# Reshaping a minibinder against a DUF4440 domain protein

The target, a DUF4440 domain-containing protein from Actinomycetes: MKMLDTLTEVLDAWKSAVDAHDPERVAEQFTEDAIFQGLHPYSVGRDGVAAYYGSQPRGMTADYRIVETRRLAEDVLLGHADVDFGFTDRPTLPVHLSVVVRRDGDRWLIAHYQVSRL

The starting minibinder, 82 residues long: MSMAEYIREAEREIREIARREGMSPADERWALRVVEGPEGLGPAEAFERMRERLRELEREARREGRRLPEELERAIMYYIAI

A model of the two together, with the target as the first chain:
């Protein structure tokens, strides 16, 4: 499977869960030991991911565009994306997103997630 | 970067945007309340307090019809995360 197809499948699952305000399903797209840094602070593990997205306002959405891809190893990919987080009553928040995804059995999961201000 | 340095950087940007947006001194002070006074708190508690204050600021803006410029709100979000 091409790198772009794999990264798109992972990020679509992530986006779908974010848009549904389903923080547990968001966390399922991450590895058990994932390092996750939204903007502040960072966390390790799925519980931190779920807590982060559970704390976000209902109606938050994520729209992404993959800009760069790299294969770091047979079972490790890096994706770099532009993301717009949308809100019902706040300005859109554009960020850069870097993710490292790792194959875990027959799935690909996010092992490292880092956003930054533009 | 220390929390104090981080807050000073946020304050500087808030003031710069407020000036560009033509906000009154009173509205500038109102916006600066978001990052006011986290001294003595650990990082996690400080950010939690600031996020609560941002929510209060947003509610006040809607309730009172006070202008909260889009660029200013976005800058605050970048510093304290939602």
């Amino acid at each position: 499977m091409k790198m772009l197809d794999t990264l798109t499948e992972v990020l679509d699952a992530w986006k779908s869960a974010v848009d549904a305000h389903d923080p547990e399903r968001v966390a399922e797209q991450f590895t058990e030991d994932a390092i996750f840094q939204g903007l502040h602070p960072y966390s390790v593990g799925r519980d931190g991911v779920a807590a982060y997205y559970g704390s976000q306002p209902r109606g938050m959405t994520a729209d992404y565009r993959i800009v760069e891809t790299r294969r770091l190893a047979e079972d490790v990919l890096l994706g770099h994306a532009d993301v717009d987080f949308g809100f019902t009553d706040r300005p859109t928040l554009p960020v850069h997103l870097s993710v490292v995804v790792r194959r875990d059995g027959d799935r690909w999961l996010i092992a490292h997630y880092q956003v930054s201000r533009l | 970067m220390s929390m104090a340095e981080y807050i000073r950087e946020a304050e500087r940007e808030i003031r710069e945007i407020a000036r560009r947006e033509g906000m009154s001194p009173a509205d500038e002070r109102w916006a600066l309340r978001v990052v006011e006074g986290p001294e003595g708190l650990g990082p996690a508690e400080a950010f939690e307090r600031m996020r609560e204050r941002l929510r209060e600021l947003e509610r006040e803006a809607r309730r009172e019809g006070r202008r909260l410029p889009e660029e200013l709100e976005r800058a605050i979000m970048y510093y304290i995360a939602i």

Much of the site lay along the target's F85 to V95 stretch, where nonpolar F87, P91, L93 and P94 accompanied the charged R90. The G38 to P41 loop, Y52, S55, Q56, P57, V115 and R117 completed it. The binder laid helix 4 against this surface through M77 and Y78, while its E13, E58 and R62 formed salt bridges. Every structure and binding effect I describe came from prediction, and none was measured in a laboratory.

## 1. E58K/Y78L

The way I see it, E58K/Y78L was a large loss for predicted binding, with no reliable pose. Binder E58 had formed a salt bridge with target R90, while Y78 had packed against target L93, P94 and R117 and hydrogen-bonded to the P94 backbone. Lysine reversed the charge and leucine removed the ring and hydroxyl, so either could have been responsible.

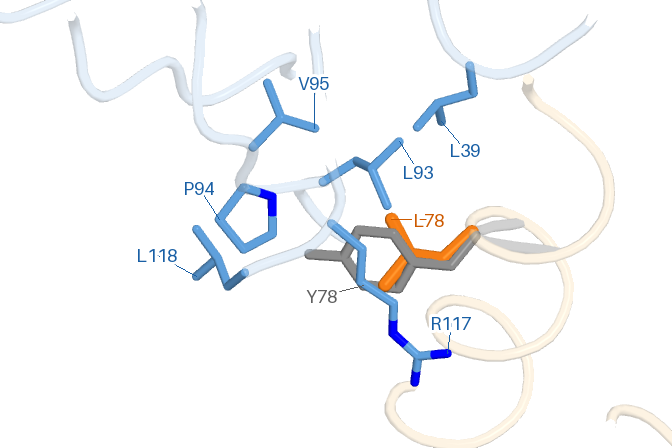
Y78L overlaid on the baseline pose near target L93, P94 and R117, with the old side chain gray, the new one orange and target residues blue. These views use one predicted model apiece and draw its polar contacts as dashes; the text follows the consensus of the predictions, so the two can differ.

## 2. E58R/I82L

The modelled grip of the E58R/I82L variant loosened sharply, and it could not be placed with confidence. Arginine put a positive charge where E58 had paired with target R90, a plausible source of repulsion. Leucine also reshaped the binder's last residue, which had rested on target F87.

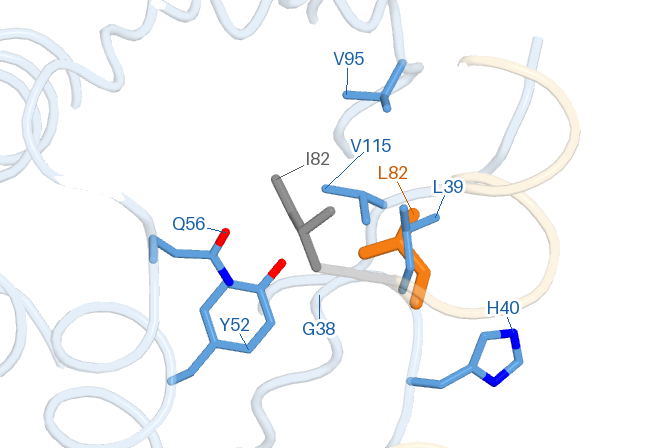
I82L overlaid on the baseline pose near target L39, H40 and Y52.

## 3. E73K/R74A

Predicted binding after E73K/R74A was much weaker, without a dependable pose. Binder E73 had leaned on target P91, and R74 had hydrogen-bonded to the target's T92 backbone. Alanine's side chain cannot make that bond, though the neighbouring charge reversal may also have mattered.

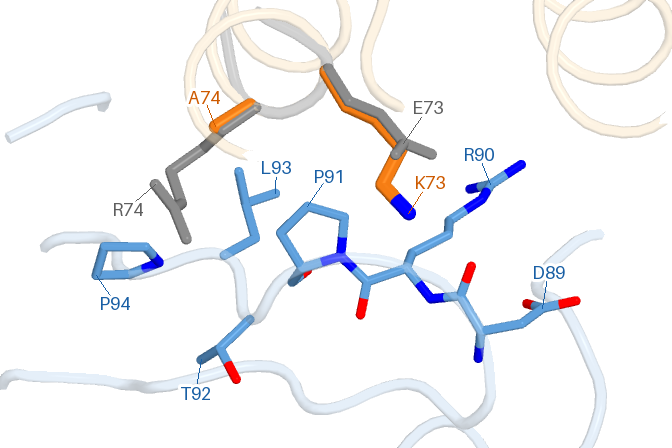
E73K/R74A overlaid on the baseline pose beside target P91 and T92.

## 4. R74H/Y78V

I read R74H/Y78V as a heavy loss for computed binding, and the docking became uncertain. Both original side chains had reached the target backbone, R74 at T92 and Y78 at P94. Histidine and valine were probably too short to stand in for them.

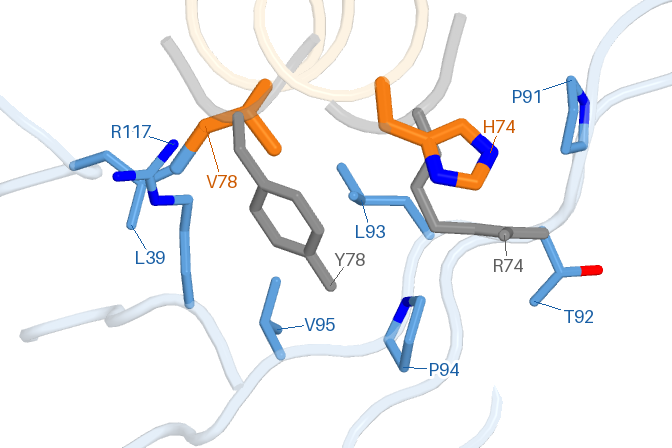
R74H/Y78V with target T92, L93, P94 and R117.

## 5. E13N/R74L

The E13N/R74L variant's predicted grip loosened, with no clear pose, so the starting design remained the baseline. Asparagine lacked the charge that had paired E13 with target R117, and leucine had no side-chain donor for the target's T92 backbone.

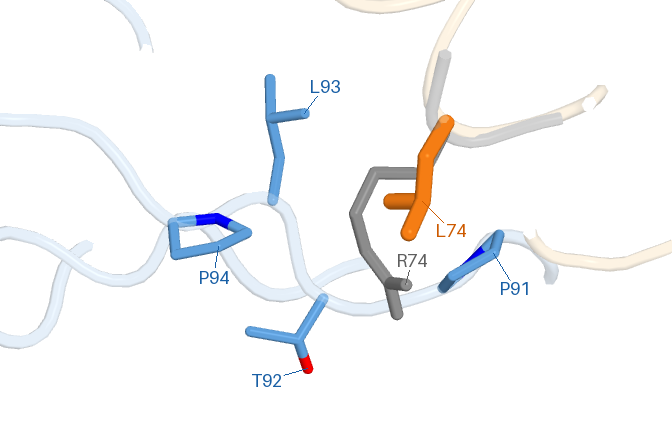
R74L beside target P91, T92 and L93.

## 6. I80V/A81F

Modelled binding after I80V/A81F was stronger, and this variant became the baseline. Binder A81 had made no consistent contact, whereas F81 packed against target P57, F87 and R90 and made backbone hydrogen bonds to target Y52 and Q56. Position 80 had no lasting contact in either form, so I suspect the ring mattered more, though it was not tested alone. Elsewhere, binder R51 gained a hydrogen bond to the target's S55 backbone, while R62 and E70 let go of target D89 and P91.

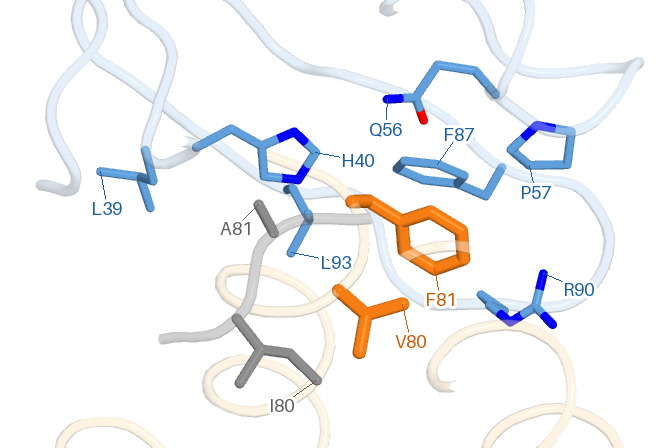
I80V/A81F with target Q56, P57, F87 and R90.

## 7. L54V/F81L

To my eye, L54V/F81L was a major loss for predicted binding, leaving no trustworthy pose. Binder L54 had only grazed target R90, whereas F81 had sat against target P57, F87 and R90. Leucine is hydrophobic too, but probably could not cover the same surface as the ring.

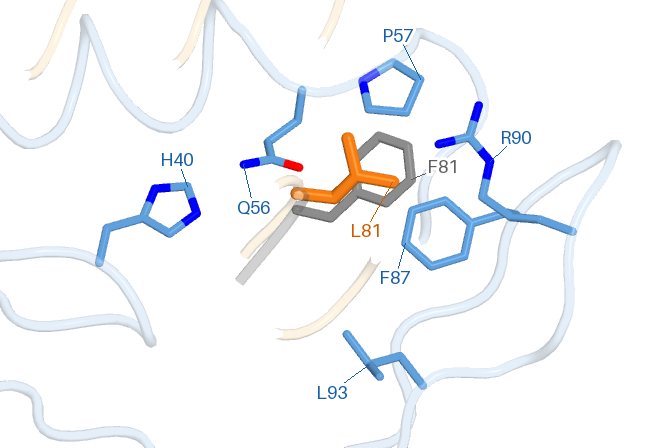
F81L among target P57, F87 and R90.

## 8. E13D/R51L

The computed grip of the E13D/R51L variant slackened greatly, and its placement was unresolved. Aspartate kept the charge that E13 had offered target R117, but with less reach. Leucine could not reproduce the hydrogen bonds from binder R51 to target S55. Either change might have unsettled the complex.

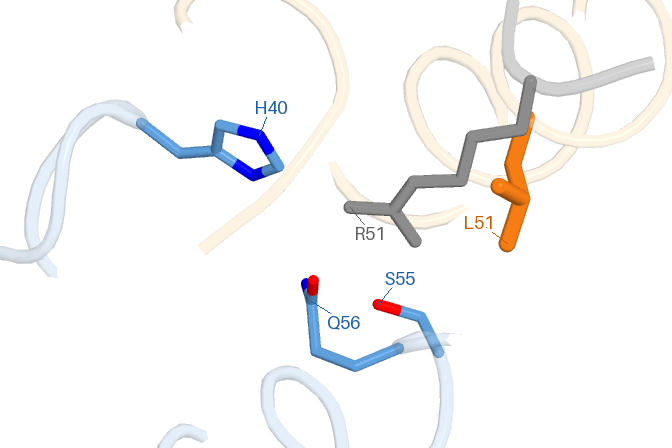
R51L near target S55 and Q56.

## 9. F47I/Y79E

Binding after F47I/Y79E was predicted to be far weaker, with no convincing pose. Binder F47 had packed against target H40, and Y79 had merely brushed target R117. An acid near that arginine might look attractive, but any benefit was apparently outweighed, perhaps by the loss of aromatic packing.

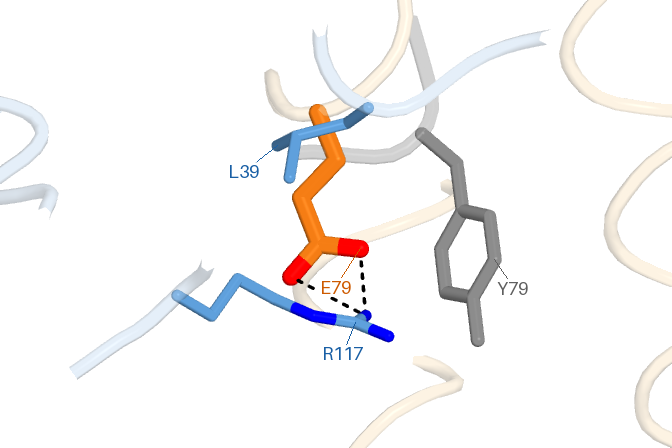
Y79E with target L39 and R117.

## 10. A10F/E73L

As I see it, A10F/E73L was a gain for predicted binding, and both changes joined the baseline. Binder L73 packed against target P91 as glutamate had, plausibly offering a better match for proline's nonpolar ring. F10 made no sustained target contact, so any contribution was presumably indirect. Binder E70 also returned to target P91, and F81 added packing against target Q56.

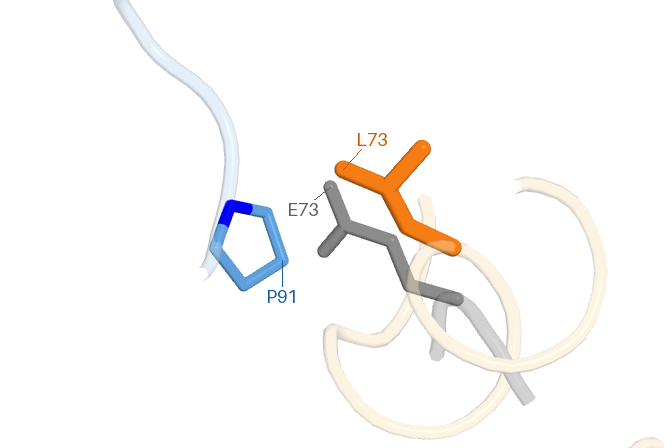
E73L beside target P91.

## 11. S2H/M77W

The modelled grip of the S2H/M77W variant neither tightened nor loosened, and the baseline stood. Tryptophan kept methionine's contacts with target R90, P91 and L93 but missed F87, while binder position 2 stayed peripheral. Binder Y6 picked up target P41 as E70 and L73 left target P91 and F81 stopped packing against target Q56, so gains and losses may have cancelled.

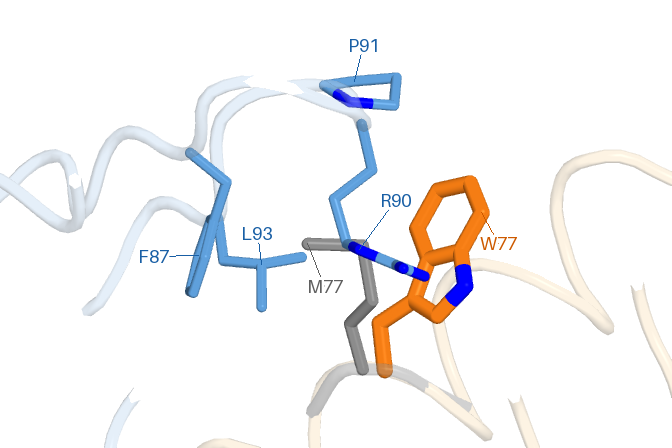
M77W with target F87, R90, P91 and L93.

## 12. E58D/F81Y

Computed binding after E58D/F81Y was weaker. Binder D58 preserved the salt bridge to target R90, and Y81 kept the backbone hydrogen bonds, but its ring no longer packed against target Q56 or R90. The added hydroxyl may have suited this spot poorly, or the shorter acid may have shifted the arginine.

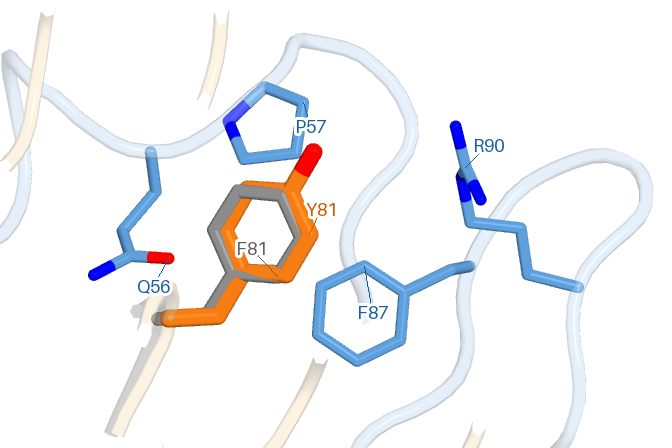
F81Y with target Q56, P57, F87 and R90.

## 13. E58R/I82L

Tried again on the current baseline, E58R/I82L loosened the predicted grip. Binder R58 hydrogen-bonded to the target's D89 backbone, but replaced the salt bridge to target R90 with a close approach of like charges. L82 kept isoleucine's packing against target L39, F85 and L93, and its backbone traded a bond to target Y52 for one to H40. Repulsion seemed the likelier cause.

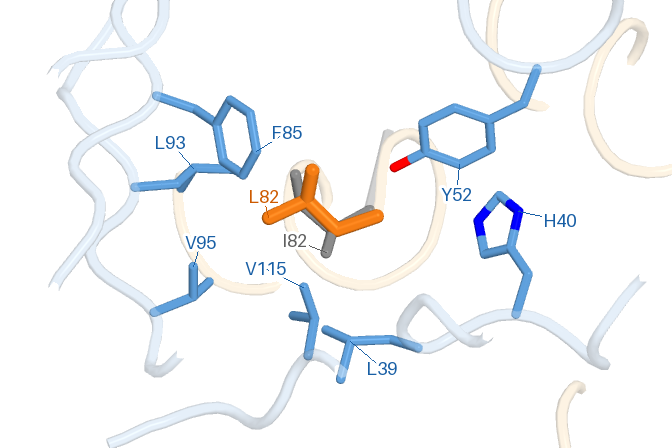
I82L among target L39, H40, F85 and L93.

## 14. R74E/F81I

Expected binding after R74E/F81I was much weaker. Binder E74 lost the bond to the target's T92 backbone and only skimmed L93. I81 retained the backbone hydrogen bonds and the packing against target F87 and R90, but no longer packed against Q56 or P57. The missing donor and the missing ring could both have contributed.

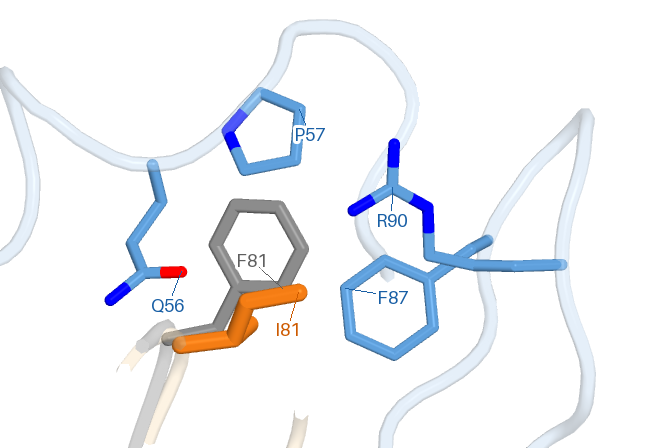
F81I with target Q56, P57, F87 and R90.

## 15. M3D/R74M

I took M3D/R74M as a loss for modelled binding. Binder position 3 remained at the fringe, near target H40. M74 packed against target P91 and L93 instead of bonding to the T92 backbone, and binder E70 slipped off P91. Nonpolar contact seemed a poor substitute for arginine's hydrogen bond, although D3 may have shared the blame.

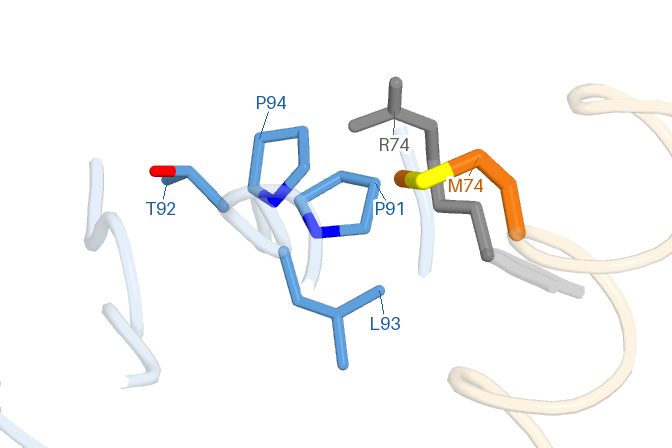
R74M beside target P91, T92 and L93.

## 16. R51F/M77I

The predicted grip of the R51F/M77I variant loosened drastically, leaving its position in doubt. Phenylalanine could not supply R51's hydrogen bonds to target S55. Binder M77 had lain across target F87, R90, P91 and L93, a surface that the shorter, branched isoleucine may have been unable to follow.

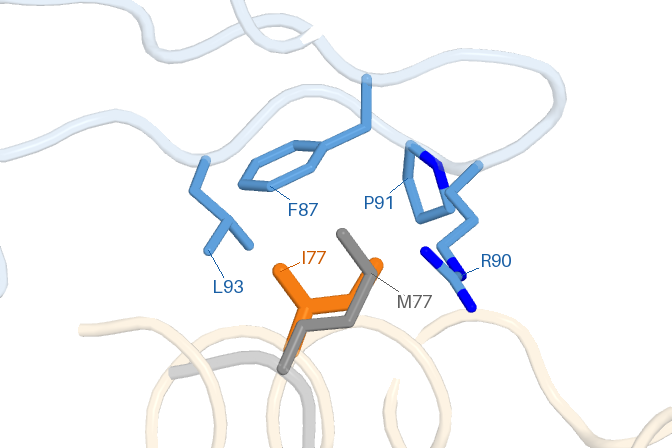
M77I overlaid on the baseline pose near target F87, R90, P91 and L93.

## 17. R74W/Y78I

Modelled binding after R74W/Y78I was far weaker, and no firm pose emerged. As in step 4, the binder gave up the side chains that bonded to the target backbone at T92 and P94. Isoleucine probably also covered less of target L39, L93 and R117 than tyrosine had.

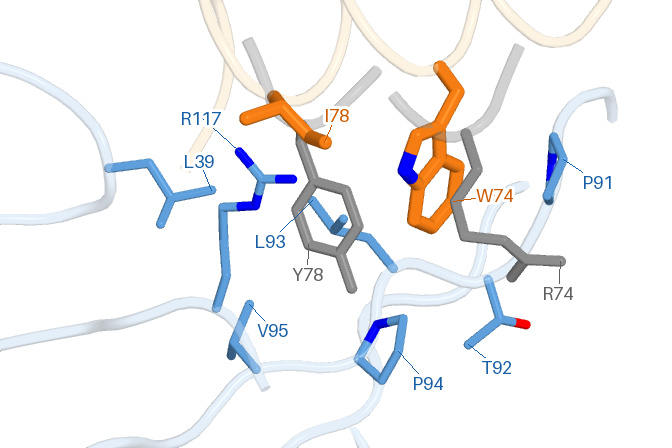
R74W/Y78I with target L39, T92, L93, P94 and R117.

## 18. E13Y/R55E

The way I see it, E13Y/R55E was a gain for predicted binding, and both changes were kept. Binder Y13 packed against target R117 in place of the salt bridge, as aromatic rings often do with arginine. Binder position 55 still only grazed target R90, though its new negative charge may have suited that neighbour. The V80 backbone gained a hydrogen bond to target H40, while R51 lost one to target S55 and F81 stopped packing against target Q56. I could not credit either change alone.

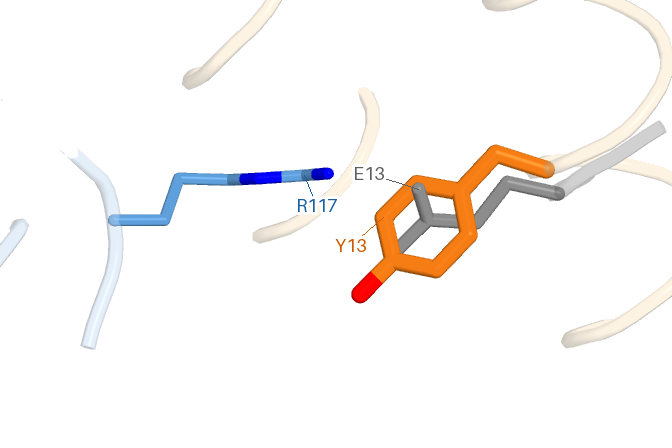
E13Y beside target R117.

## The resulting design and what the target wants

The best design carried A10F/E13Y/R55E/E73L/I80V/A81F. It had a confidently modelled interface and was predicted to bind far better than the start.

Its sequence: MSMAEYIREFERYIREIARREGMSPADERWALRVVEGPEGLGPAEAFERMRERLEELEREARREGRRLPEELLRAIMYYVFI

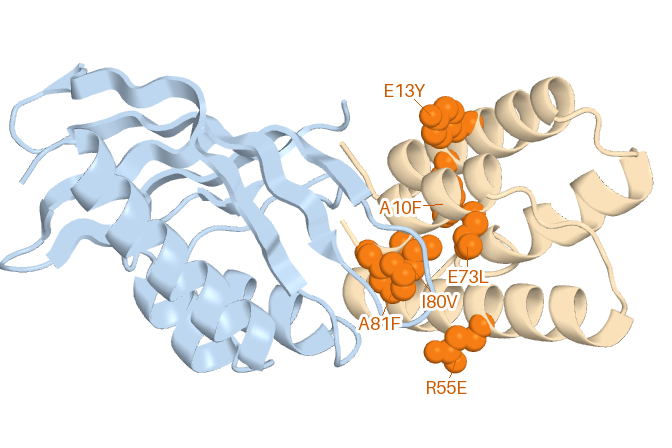
The whole final complex, with the target pale blue, the binder pale orange and side chains that differ from the start as orange spheres.

Because changes always came in pairs, preferences at single positions remain inferences. The predictions favored an interface carried by binder helix 4 and the chain's end: flexible M77 across target F87, R90, P91 and L93, Y78 packing and hydrogen-bonding at target P94, and phenylalanine at 81 against target P57, F87 and R90. Nonpolar L73 and I82 flanked these, and R74 donated a hydrogen bond to the target's T92 backbone. Around that core, the favored design offered an acid at 58 to target R90, aromatic rings at 6 and 47 to target H40, and tyrosine at 13 to target R117.

Tryptophan at binder position 77 appeared tolerable. The predictions went against variants with a positive charge at 58, a hydrophobic residue at 51, an aliphatic residue in place of the ring at 47 or 78, or any tested replacement for R74 or F81.